# Fitting a nanobody to the helical face of a DUF1127 protein

How can a binder cover a patch of leucine, valine and alanine while accommodating the charged groups around it? Burying hydrocarbon is generally favorable, but stripping water from a charge is costly unless a partner takes its place. That was the problem posed by a largely helical site on the target, a DUF1127 domain-containing protein from Paracoccaceae.

Target sequence: MGTFTLTNPATAHHSAPWLTDIMTRFNRYRLYRQTYNELSALDARQLDDLGLTRSMLKRVAYQAAYDAA

Starting nanobody (VHH) sequence: EVQLVESGGGLVQPGGSLRLSCAASGVASSSPYSGWFRQAPGKGREFVATHLRIGGGARTNYADSVKGRFTISRDNAGNSVYLQMNSLRAEDTAVYYCLFLGRSLSDPGRNYFYWGQGTQVTVSS

Here is the predicted structure of the unmutated complex.
């Protein structure tokens, strides 16, 4: 049974750009989901005290995960 | 690690003005959401102002006690937030804290809320 390790120094420094892009998109989606879930767990009073509504949470999570900067 | 440093506090007479600044370091990206809170002696921390980047603009929200007197703003990079405080009153005396939602360079896989250490604002004659 073959095992593939990503700890090889030569591979780690010069990984193919498409593989790095796939991992970046996955990590940004995971970050979006995680941020949205955390914001959604706040109750209505907590959201109101922070100036947030439930309709804004997807946009906040999206900008926090997919910021172009 | 993320560090938020407040500045601009001090002693001012009633009716005076101060401008608070909060600069973030160690962040991986600009924050979509930030704000100012304050804590007076013997009281809990209370909401003052928030800034949320949404769509092609921003949404700000203010506590009723500061509406019309305080203005929250951000720089374009999103690593600093400001609070312009005009027409200051003795009741505004408190330690002011900034709040950021963001990611650190050391843990870029998760958003956290970060708090500053605070800056003292004292309004007295």
């Amino acid at each position: 049974m073959g095992t593939f390790t990503l700890t090889n120094p030569a591979t780690a420094h010069h990984s193919a750009p498409w593989l790095t892009d796939i991992m970046t998109r996955f990590n940004r989606y995971r970050l979006y989901r995680q941020t949205y879930n955390e914001l959604s767990a706040l109750d209505a009073r907590q959201l109101d005290d922070l100036g947030l509504t439930r309709s804004m949470l997807k946009r906040v999570a999206y900008q926090a995960a997919y910021d172009a900067a | 690690e993320v560090q938020l440093v407040e500045s601009g506090g001090g002693l001012v007479q009633p009716g005076g003005s101060l401008r608070l600044s909060c600069a973030a370091s160690g962040v991986a990206s600009s924050s979509p959401y930030s704000g100012w809170f304050r804590q007076a002696p013997g009281k809990g921390r209370e909401f003052v102002a928030t800034h949320l980047r949404i769509g092609g603009g921003a949404r700000t929200n203010y506590a009723d006690s500061v509406k019309g007197r305080f203005t929250i703003s951000r720089d374009n990079a999103g690593n600093s937030v400001y609070l312009q405080m005009n027409s200051l009153r003795a009741e505004d005396t408190a330690v002011y804290y900034c709040l950021f939602l963001g990611r650190s360079l050391s843990d870029p896989g998760r958003n956290y809320f970060y708090w500053g250490q605070g800056t003292q604002v004292t309004v007295s004659s």

All structures and effects on binding described here were computed, not measured. Residues are numbered sequentially along each chain, without an antibody numbering scheme.

In the starting model, the binder's Y33, F37 and L99 gathered around target L50, while its R53 and R110 formed salt bridges with target D67 and E38. Each step added mutations to the baseline, meaning the best design up to that point.

## Step 1: S29→A + T50→D

Binder S29, in CDR1, grazed target D67, and binder T50, in CDR2, lay at the edge of target L50 and G51. With both replaced, predicted binding was weaker, and the starting design remained the baseline.

The variant had no reliable pose. One possible cost was placing a carboxylate beside a leucine, which cannot compensate for lost water.

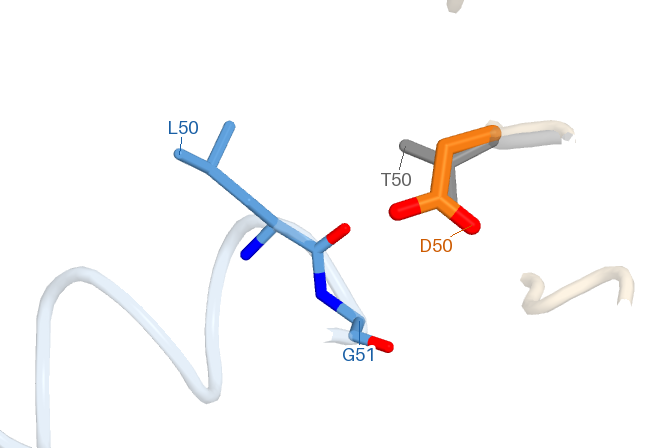
Binder T50→D laid onto the earlier pose near target L50 and G51, with the old side chain gray, the new one orange and target residues blue. Throughout, dashed lines are the polar contacts of just the one model drawn; some don't hold up in repeat predictions, and the text doesn't count them.

## Step 2: Y33→L + G109→F

The binder's Y33 hydrogen-bonded to the backbone of target L50 and rested on target L52. Its G109, in CDR3, skimmed target L31 and Q34. Predicted binding was essentially unchanged, so the baseline stayed.

The new leucine met target L50 and the phenylalanine reached target N27, while binder F47 and I54 also gained contacts. Added packing may have offset the lost hydrogen bond.

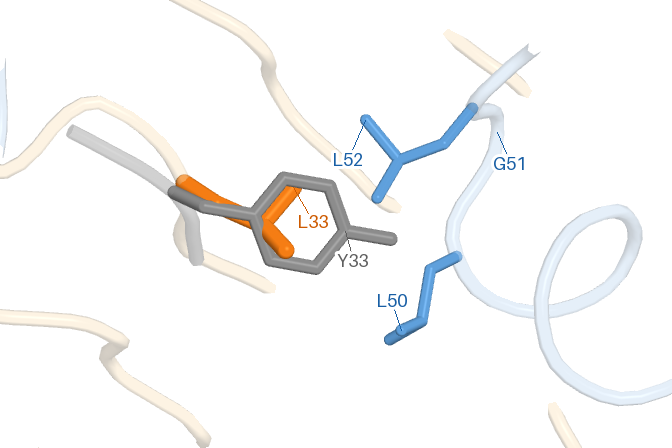
Binder Y33→L beside target L50, G51 and L52.

## Step 3: G55→L + N111→T

Binder G55 lightly touched target Q63, and binder N111 lay against target T35 and hydrogen-bonded to it. The pair weakened predicted binding and was dropped.

No dependable structure emerged to explain why. Glycine and asparagine both allow backbone shapes that other residues resist, so either replacement could have strained its loop.

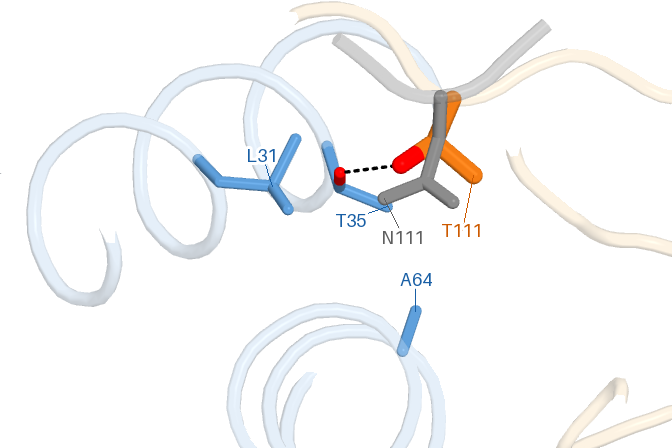
Binder N111→T among target L31, T35 and A64.

## Step 4: S30→R + N111→T

Threonine again replaced the asparagine bonded to target T35, this time alongside a mutation at binder S30, which just reached target D67. Predicted binding came out weaker, leaving the baseline in place.

Yet binder R30 formed a salt bridge with target D67 and touched A69, while binder T111 kept the bond to target T35 and added a backbone hydrogen bond with Q34. These contacts did not explain the result: an interface can look richer and still fare worse.

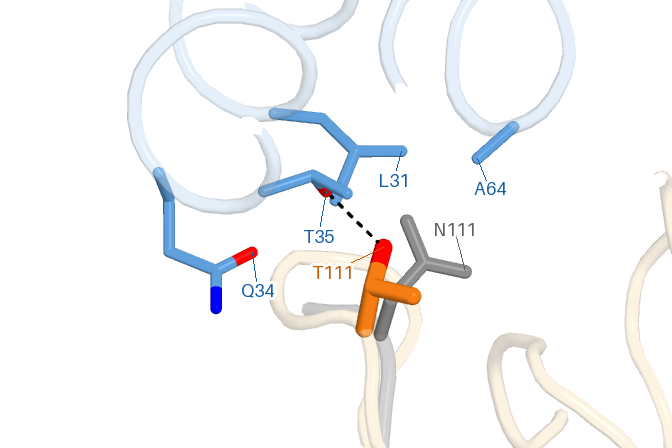
Binder N111→T with target L31, Q34, T35 and A64.

## Step 5: R59→Q + S104→T

Neither R59 in the binder's CDR2 nor S104 in its CDR3 had a consistent partner on the target. Mutating them made predicted binding stronger, and both mutations entered the baseline.

Binder Q59 now hydrogen-bonded to the target's own R59, and binder L52 gained contact with target Q63. Binder T104 remained without a steady partner. Exchanging a positive charge for a neutral amide near an arginine plausibly relieved repulsion, although neither mutation was tested alone.

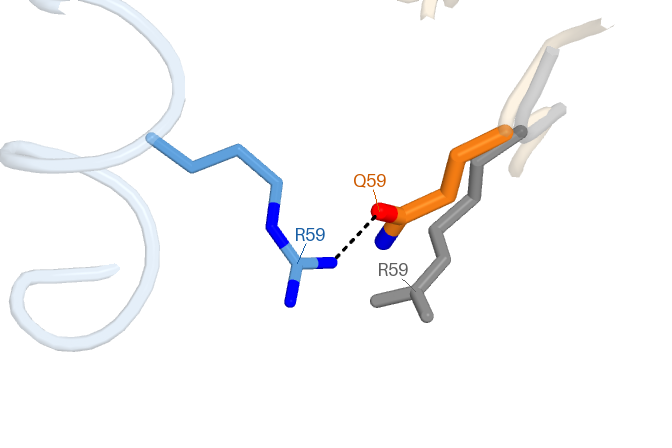
Binder R59→Q facing target R59, with the old binder laid onto the new pose.

## Step 6: Y33→S + G109→S

In this baseline, binder Y33 bonded to the backbone of target L50 and G51 and leaned on target L52 and V60. Binder G109 still brushed target L31 and Q34. Two serines gave much weaker predicted binding and were discarded.

The complex could not be modelled with confidence. Serine was probably too small to supply the packing that either tyrosine or leucine had offered at position 33, though the other serine may have contributed.

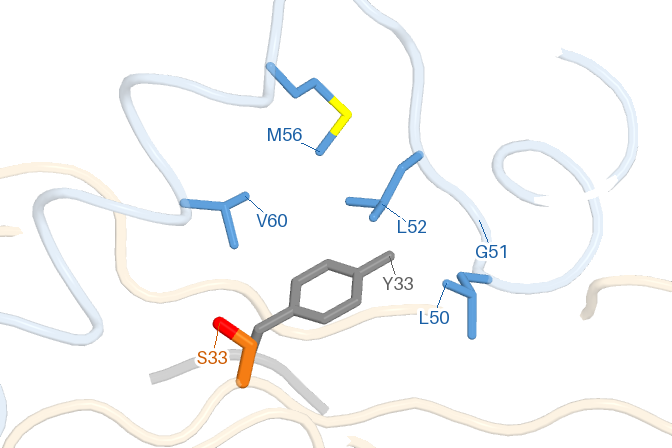
Binder Y33→S laid onto the earlier pose near target L50, G51, L52 and V60.

## Step 7: L52→Y + R110→S

The binder's L52 sat against target R59, V60 and Q63, and its R110 paired with target E38. Predicted binding became far weaker, so neither mutation was kept.

No clear pose resulted. Serine could not reproduce the salt bridge, and tyrosine may have fitted poorly where leucine met the helix.

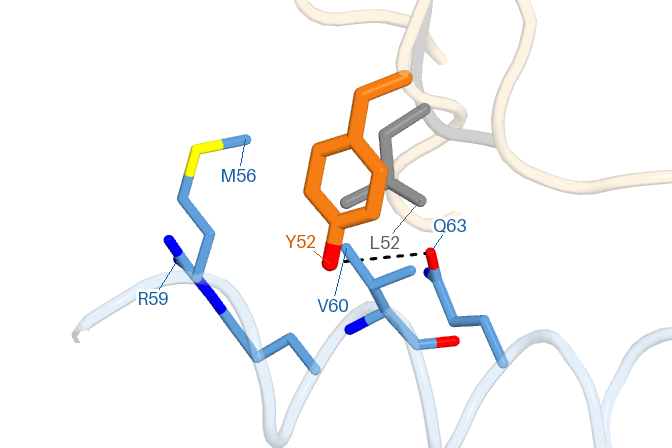
Binder L52→Y against target R59, V60 and Q63.

## Step 8: T50→N + N111→S

Binder T50 made only glancing contact with target G51, whereas binder N111 held its hydrogen bond to target T35. This variant was set aside for much weaker predicted binding.

Its placement was uncertain. Serine may have been too short to engage the target from position 111, but the asparagine at position 50 could equally have been responsible.

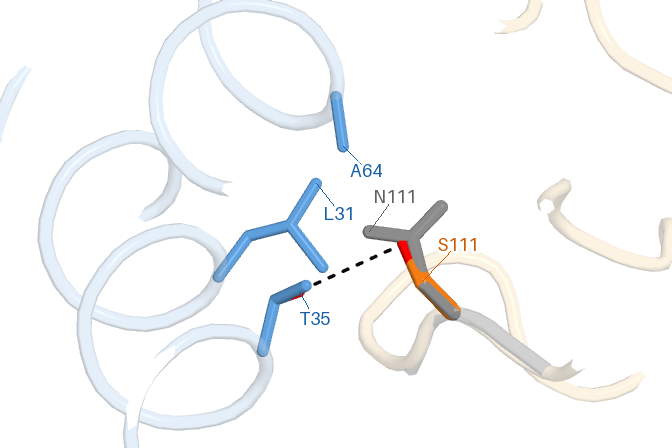
Binder N111→S near target L31, T35 and A64.

## Step 9: L101→F + N111→Y

Within CDR3, binder L101 scarcely reached target V60 and A64, and binder N111 bonded to target T35. Stronger predicted binding followed, and both mutations joined Q59 and T104 in the baseline.

Binder F101 settled against target T35, L39 and V60. Binder Y111 covered target L31 and A64 and hydrogen-bonded to the A64 backbone. Elsewhere, binder F113 gained target L52, while binder L52 and R103 lost their packing against target Q63 and L31, respectively. Together, the two rings probably filled space along the helices that the smaller side chains had left open.

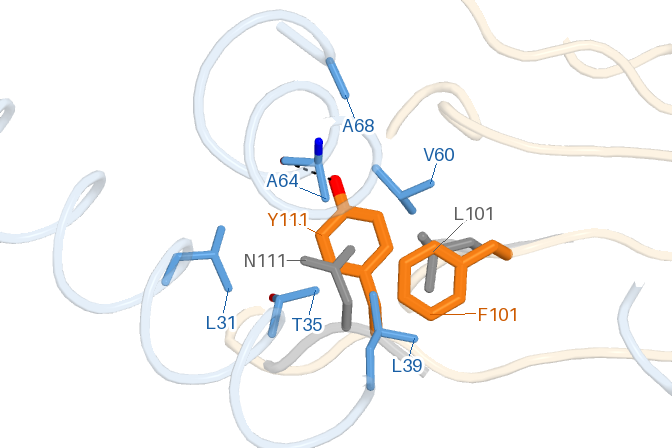
Binder L101→F + N111→Y with target L31, T35, L39, V60 and A64.

## Step 10: G55→D + F113→L

Binder G55 now made a backbone hydrogen bond with target D67, and binder F113 nestled among target L39, L50 and L52. The mutations sharply weakened predicted binding, and the baseline held.

Without a trustworthy pose, two explanations remained open. Aspartate may have repelled target D67, and leucine may have been unable to span the target's leucine cluster.

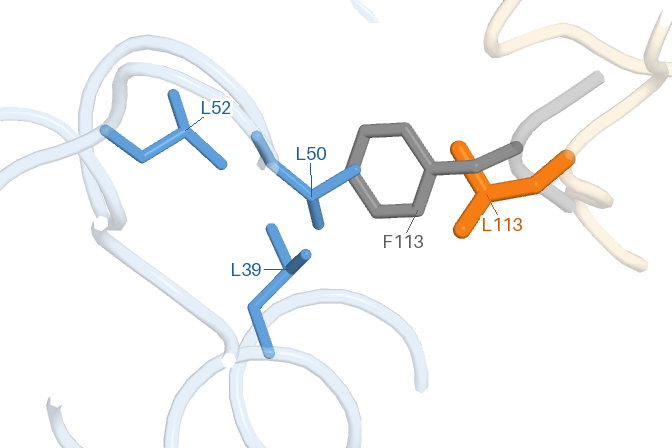
Binder F113→L among target L39, L50 and L52.

## Step 11: Y33→F + F113→I

Binder Y33 bonded to the backbone of target L50 and G51 and shared target L52 with binder F113, which also covered target L39 and L50. Predicted binding was far weaker for this pair, which was not retained.

The model found no convincing arrangement. Phenylalanine lacks tyrosine's hydroxyl, but so did the leucine tolerated in step 2. Loss of the ring at position 113, shared with step 10, was therefore a reasonable suspect.

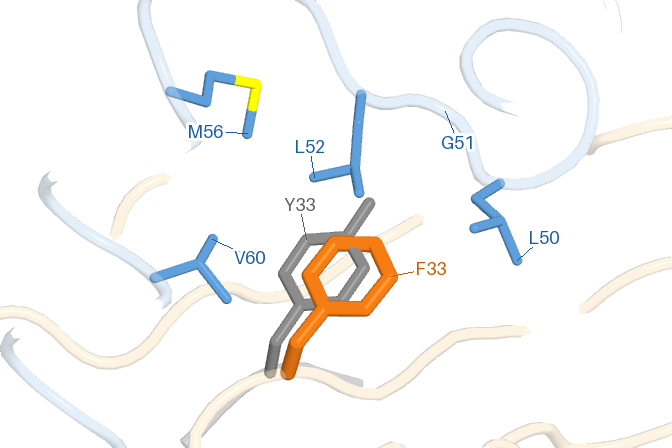
Binder Y33→F beside target L50, G51 and L52.

## Step 12: S30→V + Q59→F

Both binder residues were peripheral in this baseline, with S30 grazing target A68 and Q59 only just touching target R59. Their replacement left predicted binding much weaker, and the baseline stood.

Binder V30 found no lasting partner, while binder F59 lay against target M56. These contacts did not account for so large a decline, although hydrophobic groups may suit this rim poorly.

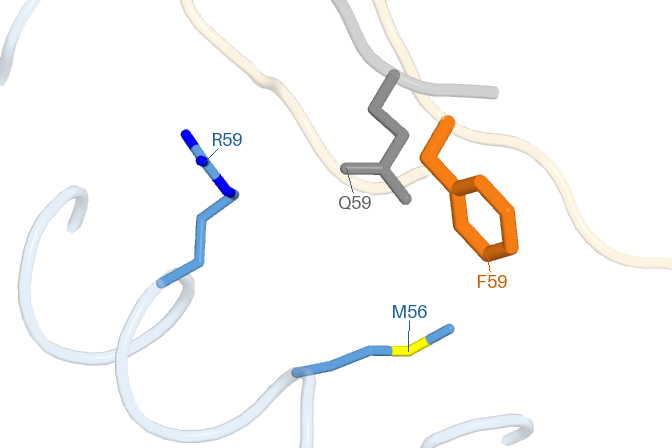
Binder Q59→F near target M56 and R59.

## Step 13: R53→S + F101→I

By now binder R53 only skimmed target Q63 and D67, while binder F101 pressed against target T35, L39 and V60. Much weaker predicted binding ruled out the pair.

No pose was reliable. Isoleucine, like the original leucine, probably lacked the ring's reach, and serine removed a positive charge near target D67.

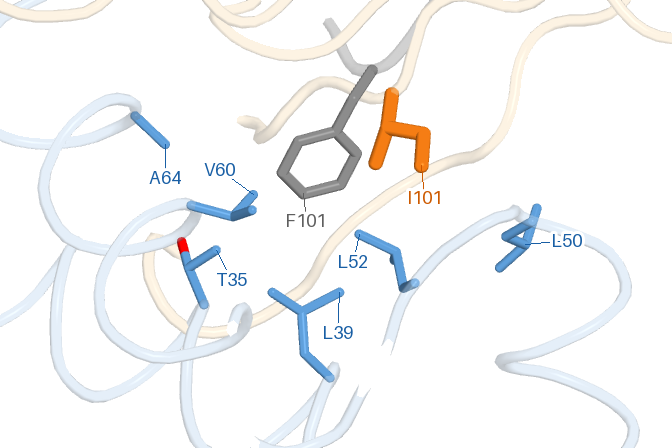
Binder F101→I laid onto the earlier pose near target T35, L39 and V60.

## Step 14: L52→G + G109→I

Binder L52 rested on target R59 and V60, and binder G109 made a backbone hydrogen bond with target Q34. The variant was predicted to bind far more weakly and was dropped.

Its geometry was unresolved. Glycine removed the side chain that had met the helix, while isoleucine, which branches close to the backbone, might have distorted CDR3.

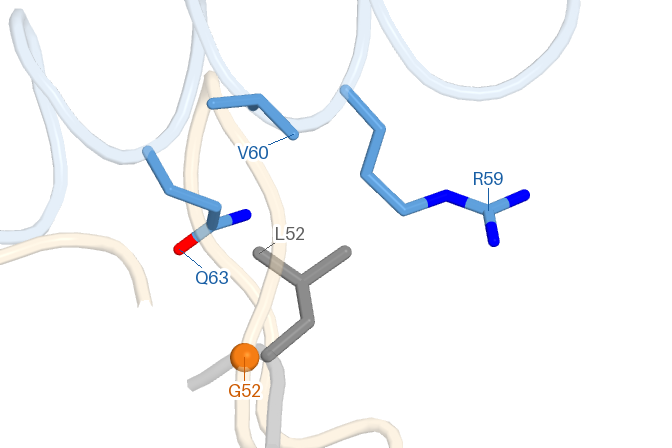
Binder L52→G laid onto the earlier pose beside target R59, V60 and Q63.

## Step 15: R53→L + Y111→L

Binder R53 lay loosely beside target Q63 and D67, and binder Y111 bridged target L31 and A64. With leucine at both positions, predicted binding weakened greatly, so the baseline was kept.

The binder could not be placed confidently. Leucine retained hydrophobic character at position 111 but lacked tyrosine's length and hydroxyl, which may both have mattered.

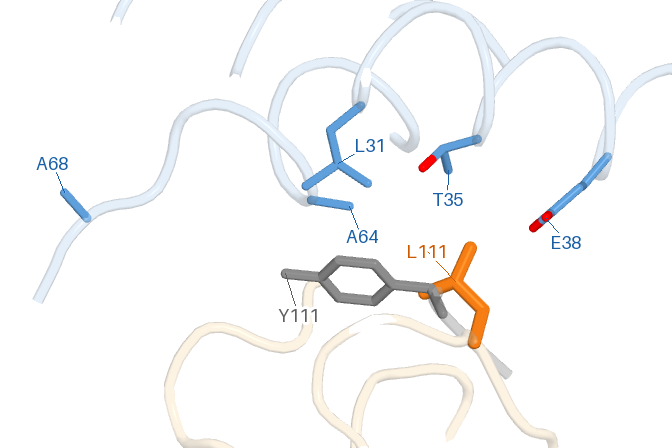
Binder Y111→L with target L31, T35 and A64.

## Step 16: R53→Q + Y111→R

Glutamine replaced the arginine bordering target Q63 and D67, and arginine replaced the tyrosine on target L31 and A64. Predicted binding was again far weaker, and neither mutation was adopted.

No credible pose emerged. A charged group probably suited that nonpolar surface poorly. However, steps 13, 15 and 16 all removed binder R53, so its loss could not be separated from the loss of a ring.

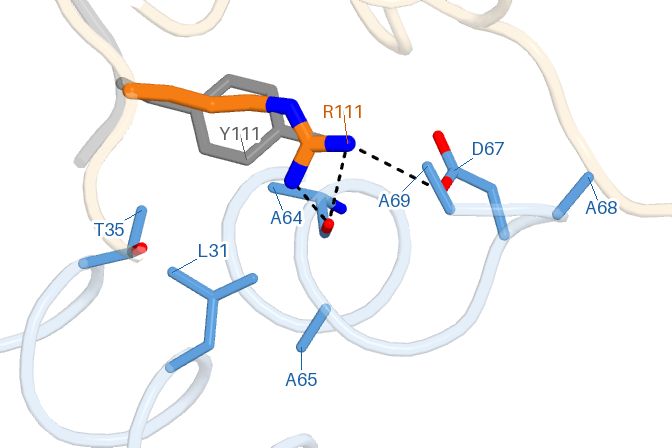
Binder Y111→R near target L31, T35, A64 and D67.

## The resulting design: R59→Q + L101→F + S104→T + N111→Y

The best design was the baseline established in step 9. Its predicted binding was far stronger than that of the starting nanobody, and its interface was modelled with moderate confidence.

Final sequence: EVQLVESGGGLVQPGGSLRLSCAASGVASSSPYSGWFRQAPGKGREFVATHLRIGGGAQTNYADSVKGRFTISRDNAGNSVYLQMNSLRAEDTAVYYCLFFGRTLSDPGRYYFYWGQGTQVTVSS

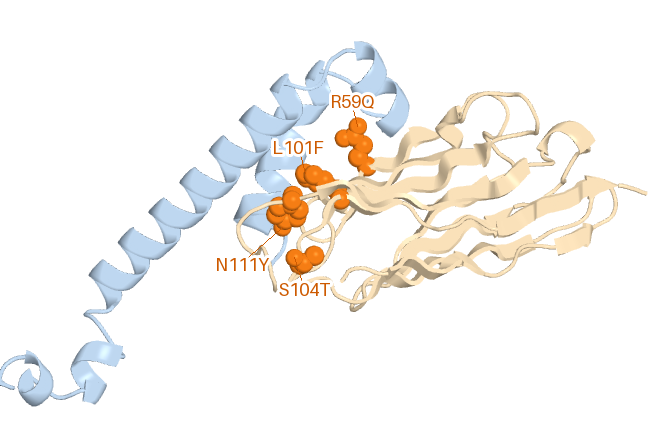
The whole final complex, with the target pale blue, the binder pale orange and the side chains that differ from the start as orange spheres.

## What the predictions favored

The predictions favored aromatic side chains over the target's hydrophobic face: binder F101 against target T35, L39 and V60, binder Y111 across target L31 and A64, and binder F113 among target L39, L50 and L52. The binder's P32, F37, L52, I54 and L99 supplied further packing. Its position 33 appeared to need hydrophobic bulk, with tyrosine also bonding to the target's loop backbone.

Around that core, the favored design matched the target's polar groups. Binder R110 paired with target E38, binder G55 and G109 made backbone hydrogen bonds with target D67 and Q34, and a neutral glutamine faced target R59. Binder R53 seemed worth retaining despite its light contact.

Because mutations came in pairs, preferences at single positions remained inferences. Within that limit, the predictions argued against giving up the rings at binder positions 101, 111 and 113, cutting packing side chains down to serine or glycine, placing aspartate at binder position 50 or 55, and making the polar rim hydrophobic.